The target is a protein containing a bacterial toxin YdaT domain, and the binder is a 76-residue minibinder made of two helices joined by a loop.

Target sequence: MINRNQPDPADKHDQIRAAVRAWSASLDNQDVVAGIIVEEWERQGGAGLDFPDDLSRKRQKLFRWLDSDTGYARENIRQLTPAILAVLPMEFRGRLIGQDCFMTRFAAMEKEISEAKQAVMLNAPKHQLVKEVREGIEHLLNMLPGDAVVQVLSGIAAIAPGVM

Starting binder: SLEEEYRRFAKEMRSKLFQTADNIYETLDEFEKSPDSSKELLQEIVDGLDLMYSEVIYFSIETAKYIKELKEQRRQ

Predicted structure:
Amino acid sequence: MINRNQPDPADKHDQIRAAVRAWSASLDNQDVVAGIIVEEWERQGGAGLDFPDDLSRKRQKLFRWLDSDTGYARENIRQLTPAILAVLPMEFRGRLIGQDCFMTRFAAMEKEISEAKQAVMLNAPKHQLVKEVREGIEHLLNMLPGDAVVQVLSGIAAIAPGVM
Amino acid sequence: SLEEEYRRFAKEMRSKLFQTADNIYETLDEFEKSPDSSKELLQEIVDGLDLMYSEVIYFSIETAKYIKELKEQRRQ
Repeated sequence: MINRNQPDPADKHDQIRAAVRAWSASLDNQDVVAGIIVEEWERQGGAGLDFPDDLSRKRQKLFRWLDSDTGYARENIRQLTPAILAVLPMEFRGRLIGQDCFMTRFAAMEKEISEAKQAVMLNAPKHQLVKEVREGIEHLLNMLPGDAVVQVLSGIAAIAPGVM
Repeated sequence: SLEEEYRRFAKEMRSKLFQTADNIYETLDEFEKSPDSSKELLQEIVDGLDLMYSEVIYFSIETAKYIKELKEQRRQ
């Protein structure tokens, strides 16, 4: 299915490749990474991708698709993306910070802060005001890179170019 | 090095932001226990949120500058 408003697939494919490669390099083990991704994809109810039982062959198939520019490989990685994101350690998610992801988090933060200030200005009931302020603080804290993300940013220039 | 400077900066900014958040939580606890809706406490909460917002924006801008400089350094 082609979505006219979807971001450039080549950018997302390259970002997924870079993140998975950084993760496998940190473990010096592509087999383990491939196994974890495939296991999660199956747990999510994935179908239509034929993965062999052998771990080495799972790795070969996954990394062949990651390295390929064909529409077939790109579609297969797109299907795997929810599983990849679910298991990818947070320190490697910096390679997946796209403009849409950052702008969505920024918009949520702006919304929550505005709602907290409105609750104060409109003399909302105390329990509602306390709740809104706590939620605003949580969203502000969620904008912070964690220690692991800082470490990835310090070692890698491959944060999606469109964000920065 | 550039990486060491950023790591130090990020650690300091995280500590500062958690302190700002803690200050807001303390004011919020005082407000919740108050029998009245104190205007002073409400203003402190708003001022705290504004400060925290400014600190997050500053942190984000400095992180973006670091990423840009890192990319330029690695092109050499």

The site lies in the C-terminal part of the target and is mostly helical. A hydrophobic surface runs from V120, L129, V130 and V133, past I137, L140 and L141, to F106, M143, L144 and P145. Alongside it are the target's charged residues E110, K117, K126 and R134.

The starting binder lays both helices against this surface, with I24, Y25, L28 and F31 among the contacts from the first and L49, M52, Y53 and V56 among those from the second. Every structure and binding outcome here comes from a computed prediction, with nothing measured. Each candidate is built from, and compared with, the best design so far, called the template.

## Candidate 1: R74→A

R74→A leaves predicted binding about the same. This position lies near the end of the binder's second helix, and neither arginine nor alanine keeps a lasting contact with the target. Elsewhere, binder T63 meets target P145, while binder Y6 and A10 leave target V150 and binder D29 loses its salt bridge to target R134. These rearrangements bring no net advantage, so the starting design remains the template.

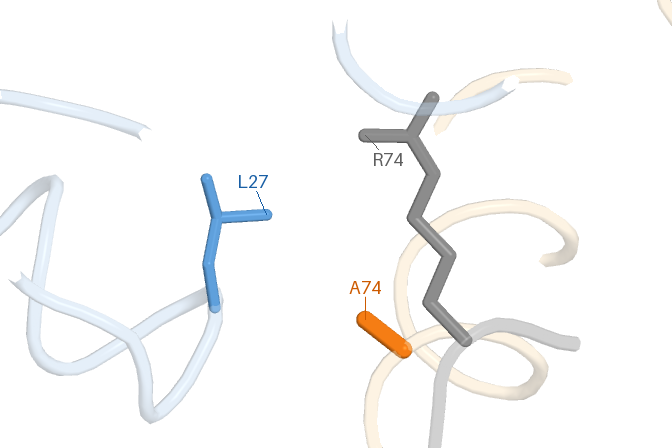
R74→A is shown with target L27, with the old side chain in gray, the new one in orange and the target residue in blue. Throughout, dashed lines are the polar contacts of just the one model drawn; the text follows the consensus of the predictions, so the two can differ.

## Candidate 2: E32→M + S60→I

With E32→M + S60→I, predicted binding improves. At the end of the first helix, E32 rests against target V130, and methionine keeps that contact while also reaching target K126. In the second helix, S60 has no stable partner, whereas isoleucine packs against target M143.

The binder shifts on the site, bringing its L42, I45 and T63 against target N123, V120 and P145, respectively. The contacts of binder Y6 and A10 with target V150 go, as does the salt bridge from binder D29 to target R134. Both mutations put a nonpolar side chain next to nonpolar target surface, a plausible source of the gain, but neither can be credited alone. The pair is carried forward in the new template.

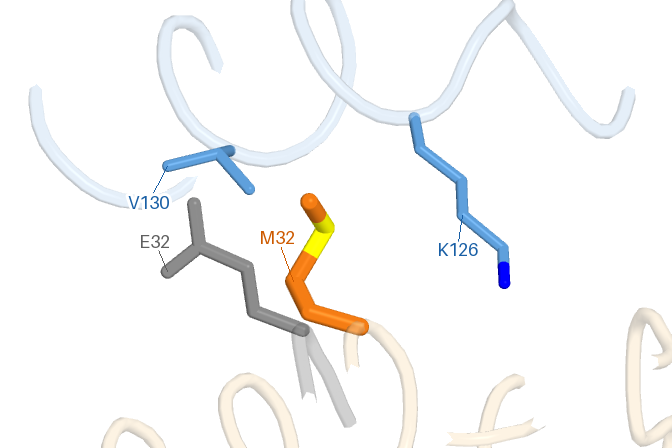
The view centers on E32→M with target K126 and V130.

## Candidate 3: I57→V

Predicted binding is reduced by I57→V. In the template, this second-helix isoleucine only grazes target F106 and M109. Valine is one carbon smaller and holds no steady contact. The binder also shifts, and its R14 loses a hydrogen bond to the backbone of target P145. Even a light touch from isoleucine may help to seat the helix, and the template keeps I57.

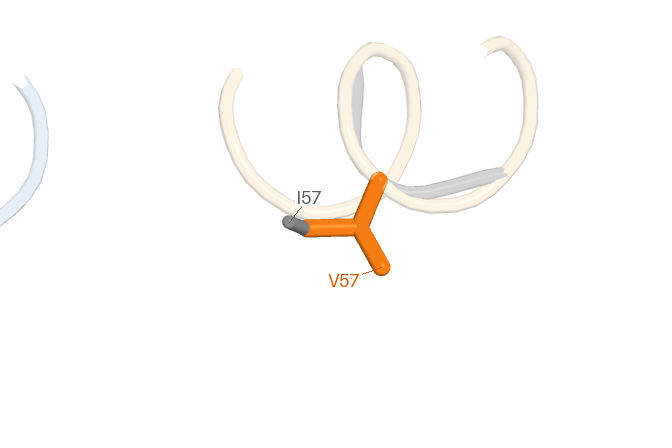
I57→V is shown with no target residue near enough to be drawn.

## Candidate 4: L28→W + K71→M

Combining L28→W + K71→M greatly reduces predicted binding. In the template, L28 of the first helix sits against target V130 and V133, while K71, late in the second helix, has no regular partner. The mutated binder cannot be placed reliably on the target, so its contacts cannot be described. A bulky tryptophan crowding the space that leucine occupies is the likelier cause, although the pair does not separate the two effects. Neither mutation is kept.

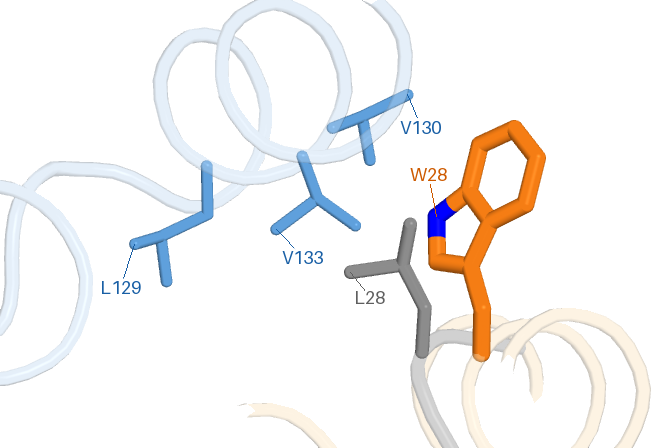
L28→W appears with target L129, V130 and V133.

## Candidate 5: L17→V

L17→V gives improved predicted binding. From the first helix, both leucine and valine contact target L144, and with valine in place, binder V56 on the second helix reaches L144 too. The shorter side chain may let the two helices settle around this target leucine, though the contacts alone do not establish that. V17 becomes part of the template.

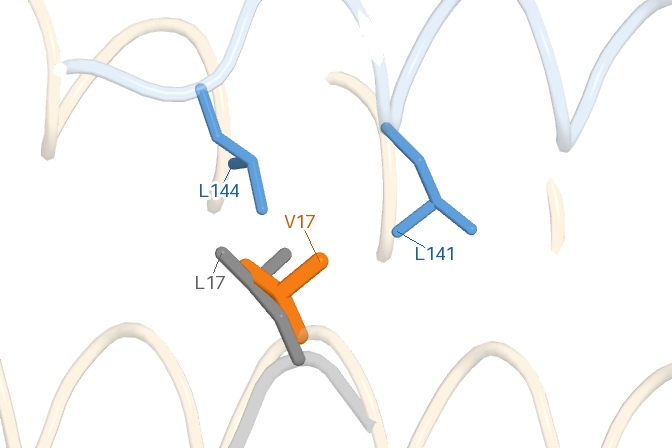
Target L141 and L144 are drawn beside L17→V.

## Candidate 6: V46→L

The mutation V46→L improves predicted binding. Valine at this second-helix position touches target V120 and M121, whereas leucine touches K117 and M121. Nearby, binder L49 gains a contact with target A116, and farther off, binder R14 loses its hydrogen bond to the backbone of target P145.

Leucine reaches farther than valine and can lie along the nonpolar stem of a lysine. It is also generally more comfortable in a helix, and either property could contribute. The template now carries L46 along with V17, M32 and I60.

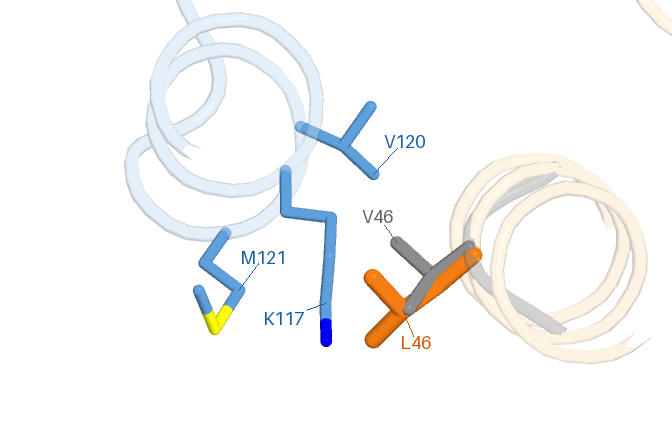
V46→L is shown among target K117, V120 and M121.

## Candidate 7: L28→A

With L28→A, predicted binding is reduced. Leucine packs against both V130 and V133 of the target, but alanine only brushes V130. Binder R14 regains its hydrogen bond to the backbone of target P145, without rescuing the result. A lone methyl group probably leaves this hydrophobic patch underfilled, and L28 stays.

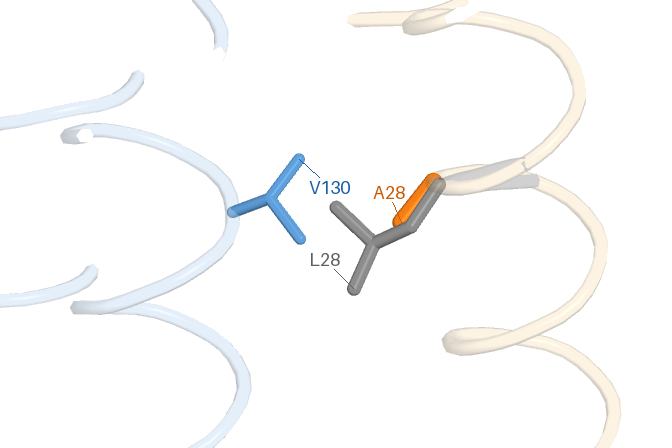
The close-up shows L28→A and target V130.

## Candidate 8: R74→F

Predicted binding is essentially unchanged by R74→F. Where arginine has no stable contact, phenylalanine makes a glancing one with target V163, close to the end of the target chain. Binder I60 also loses its contact with target P145. A large hydrophobic group seems to offer little where it finds so little surface to cover, and the mutation is not carried forward.

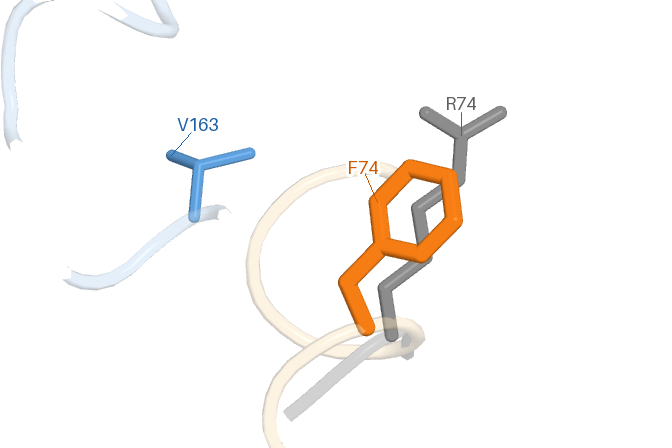
R74→F is pictured with target V163.

## Candidate 9: F59→Y

F59→Y makes no appreciable difference to predicted binding. Either ring lies against target L144 and P145 from the binder's second helix, and the other contacts stay as they are. Tyrosine appears to preserve the packing, with its added hydroxyl finding no hydrogen-bond partner on the target. The template retains F59.

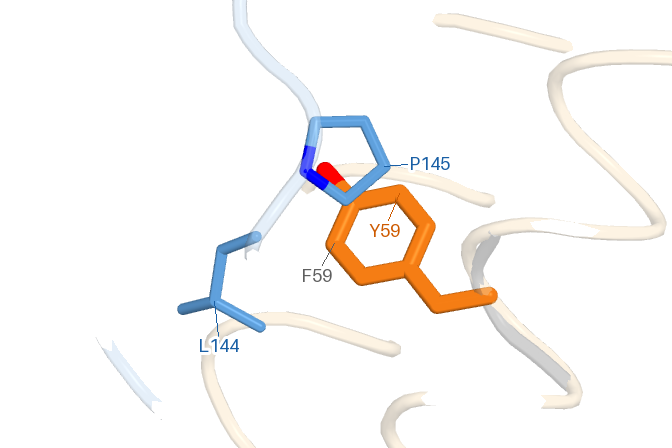
Target L144 and P145 accompany F59→Y.

## Candidate 10: I57→P

I57→P sharply reduces predicted binding. Isoleucine contacts target F106 in the current template, and proline does too, but the binder as a whole moves. Its Y53 leaves target L140 and meets F106, and its L70 comes against target L153.

The local contact does not explain such a large loss, which points toward the backbone. Proline lacks the amide hydrogen needed for helical hydrogen bonding, and here it probably distorts a helix that supplies much of the interface. The template is left as it is.

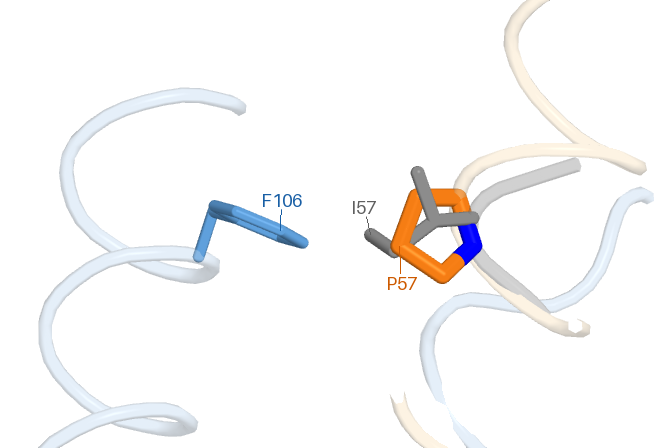
I57→P is shown next to target F106.

## Candidate 11: F31→Y

After F31→Y, predicted binding holds steady. Near the end of the first helix, phenylalanine packs against target K126 and L129 and uses its backbone to hydrogen-bond with K126. Tyrosine preserves all of this and adds a hydrogen bond to target N123, while binder R14 regains its bond to the backbone of target P145.

Added hydrogen bonds need not bring a net gain, perhaps because polar groups must give up bonds to water to form them. F31 remains in the template.

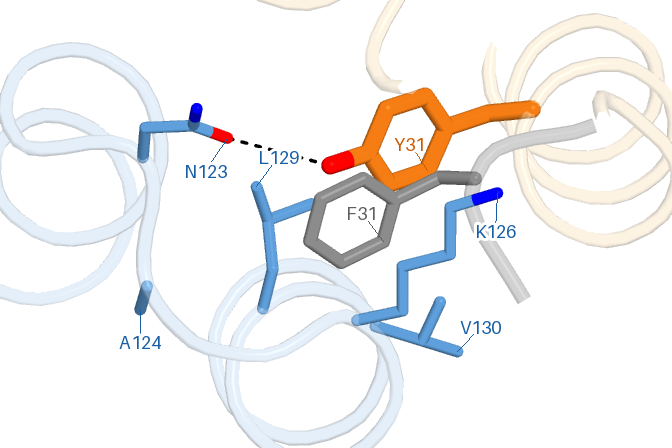
F31→Y is drawn with target N123, A124, K126, L129 and V130.

## Candidate 12: Y25→L

Y25→L leaves predicted binding at about the template's level. Tyrosine in the first helix spans target R134 and I137, and leucine keeps only the contact with I137. This suggests that a smaller hydrophobic side chain is enough here and that the ring's contact with the arginine is dispensable. With no gain to carry forward, Y25 stays.

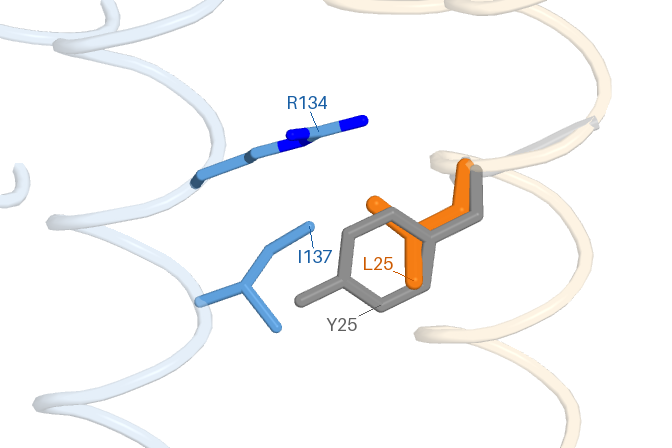
The view shows Y25→L with target R134 and I137.

## Candidate 13: R74→A

Made on the current template, R74→A again leaves predicted binding effectively unchanged. Neither side chain engages the target consistently, and this time no contacts change elsewhere. Arginine, alanine and phenylalanine all fare alike, as would be expected for a position outside the working interface. The template keeps R74.

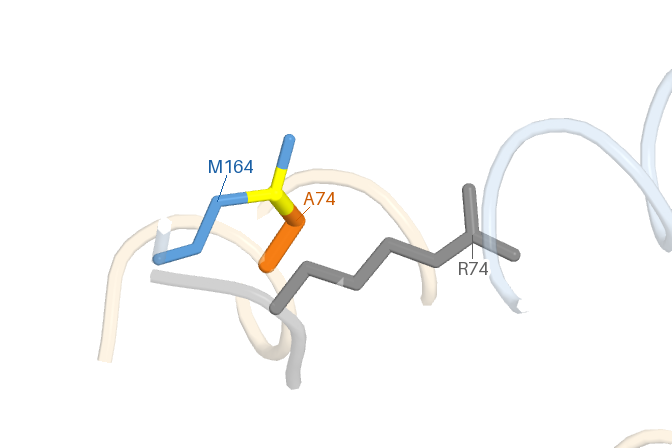
R74→A appears here with target M164.

## Candidate 14: F59→M

Predicted binding stays much the same with F59→M. The flexible methionine holds on to target P145 but gives up the ring's contact with target L144, and neighboring binder I60 loses touch with that same proline. Taken with the tyrosine result, this suggests that position 59 accepts several sizable, largely nonpolar side chains and does not require a ring. The mutation is not adopted.

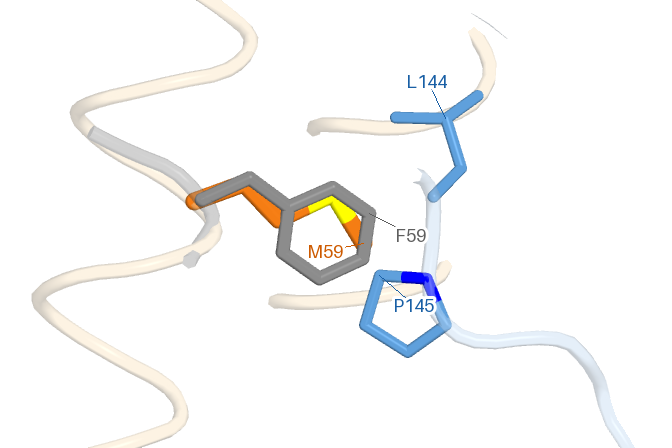
F59→M is pictured beside target L144 and P145.

## Candidate 15: L28→Y

L28→Y causes a large reduction in predicted binding. Tyrosine still touches target V130 but loses leucine's contact with target V133, and binder Y25, a helical turn away, comes off target R134.

The longer, rigid side chain with its polar tip probably fits poorly against the two valines. Alanine also does worse here, as does the pair containing tryptophan, so the position seems to call for both a moderate size and an aliphatic shape. L28 is retained.

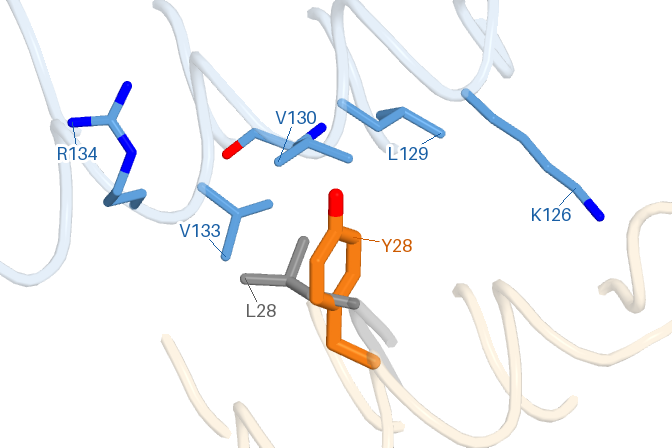
L28→Y is shown with target K126, L129, V130, V133 and R134.

## Candidate 16: F18→L + I45→F

Together, F18→L + I45→F reduce predicted binding. In the template's first helix, F18 has no persistent target contact, and leucine only skims target L141. In the second helix, I45 packs against target V133, whereas phenylalanine meets V120 and L129 instead.

The effects spread. Binder F31 gains target V130, binder L46 gains target V120, and binder R14 bonds to the backbone of target P145. Meanwhile, binder Y25 leaves target R134 and binder S37 loses its hydrogen bond to target N123. The larger ring at position 45 may disturb a region that is already well filled, but the loss cannot be assigned to either mutation alone. Both are set aside.

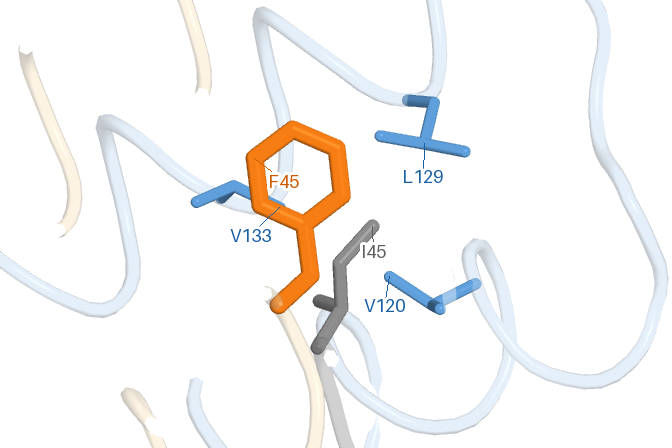
The close-up centers on I45→F with target V120, L129 and V133.

## Candidate 17: V17→I

V17→I has no clear effect on predicted binding. Both side chains rest on target L144, and nothing changes elsewhere. Valine and isoleucine both branch right next to the backbone, unlike the starting leucine, so shape may matter more here than small size alone. The template continues with V17.

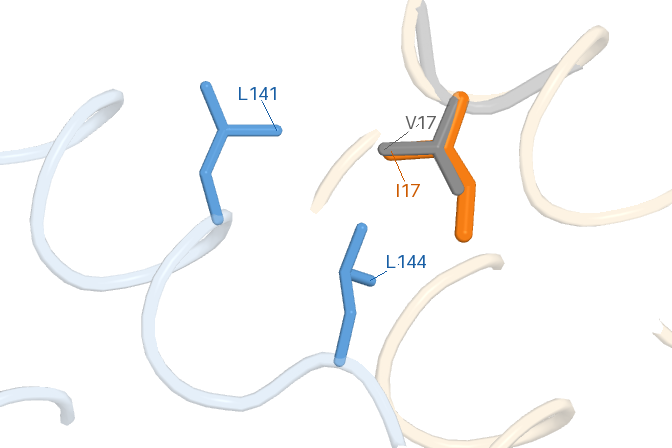
V17→I is drawn alongside target L141 and L144.

## Candidate 18: D36→Y

With D36→Y, predicted binding is about unchanged. Aspartate in the binder's loop makes only slight contact with target K126, and the tyrosine variant forms a backbone hydrogen bond to that residue. The ring itself gains no steady packing, which may be why the larger side chain brings no benefit. D36 is kept.

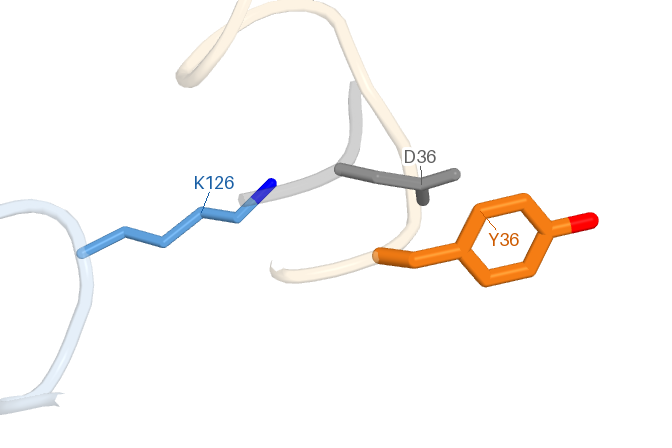
D36→Y is shown with target K126.

## The resulting design and what the target favors

The best design overall is candidate 6, which differs from the start by L17→V + E32→M + V46→L + S60→I. Its predicted binding is greatly improved over the starting binder's, and its interface is modelled with confidence.

Final binder: SLEEEYRRFAKEMRSKVFQTADNIYETLDEFMKSPDSSKELLQEILDGLDLMYSEVIYFIIETAKYIKELKEQRRQ

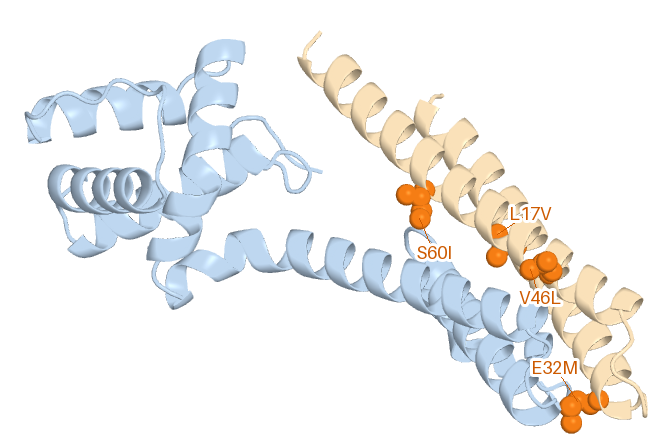
The whole final complex is shown with the target in pale blue, the binder in pale orange and the side chains that differ from the start as orange spheres.

The predictions favor two intact helices that cover the target's hydrophobic surface with closely fitting nonpolar side chains. In the middle, binder I24, L28, I45, L49, M52 and V56 cover target V130, V133, I137, L140, L141 and L144. Polar contacts line the edge: binder D50 pairs with target K117, binder Y53 and S37 hydrogen-bond to target E110 and N123, and binder F31 and S34 make backbone hydrogen bonds to target K126. Many of these positions are not varied, so their roles rest on the modelled structure alone.

Among the binder positions that are varied, the clearest preferences are leucine at 28, against target V130 and V133, and isoleucine at 57, beside target F106. The predictions also favor valine or isoleucine at 17 against target L144, leucine at 46 against target K117 and M121, and methionine at 32 together with isoleucine at 60. There is more freedom at 25 (tyrosine or leucine), 31 (phenylalanine or tyrosine) and 59 (phenylalanine, tyrosine or methionine), while the mutations at 36 and 74 make little difference.

The changes to avoid are shortening the side chains at 28 or 57, placing a large aromatic ring at 28, putting proline into the second helix at 57, and combining leucine at 18 with phenylalanine at 45. Extra hydrogen bonds at the rim bring no clear gain in this series, and predicted binding responds most to nonpolar side chains of a suitable size and shape on an undistorted helical backbone.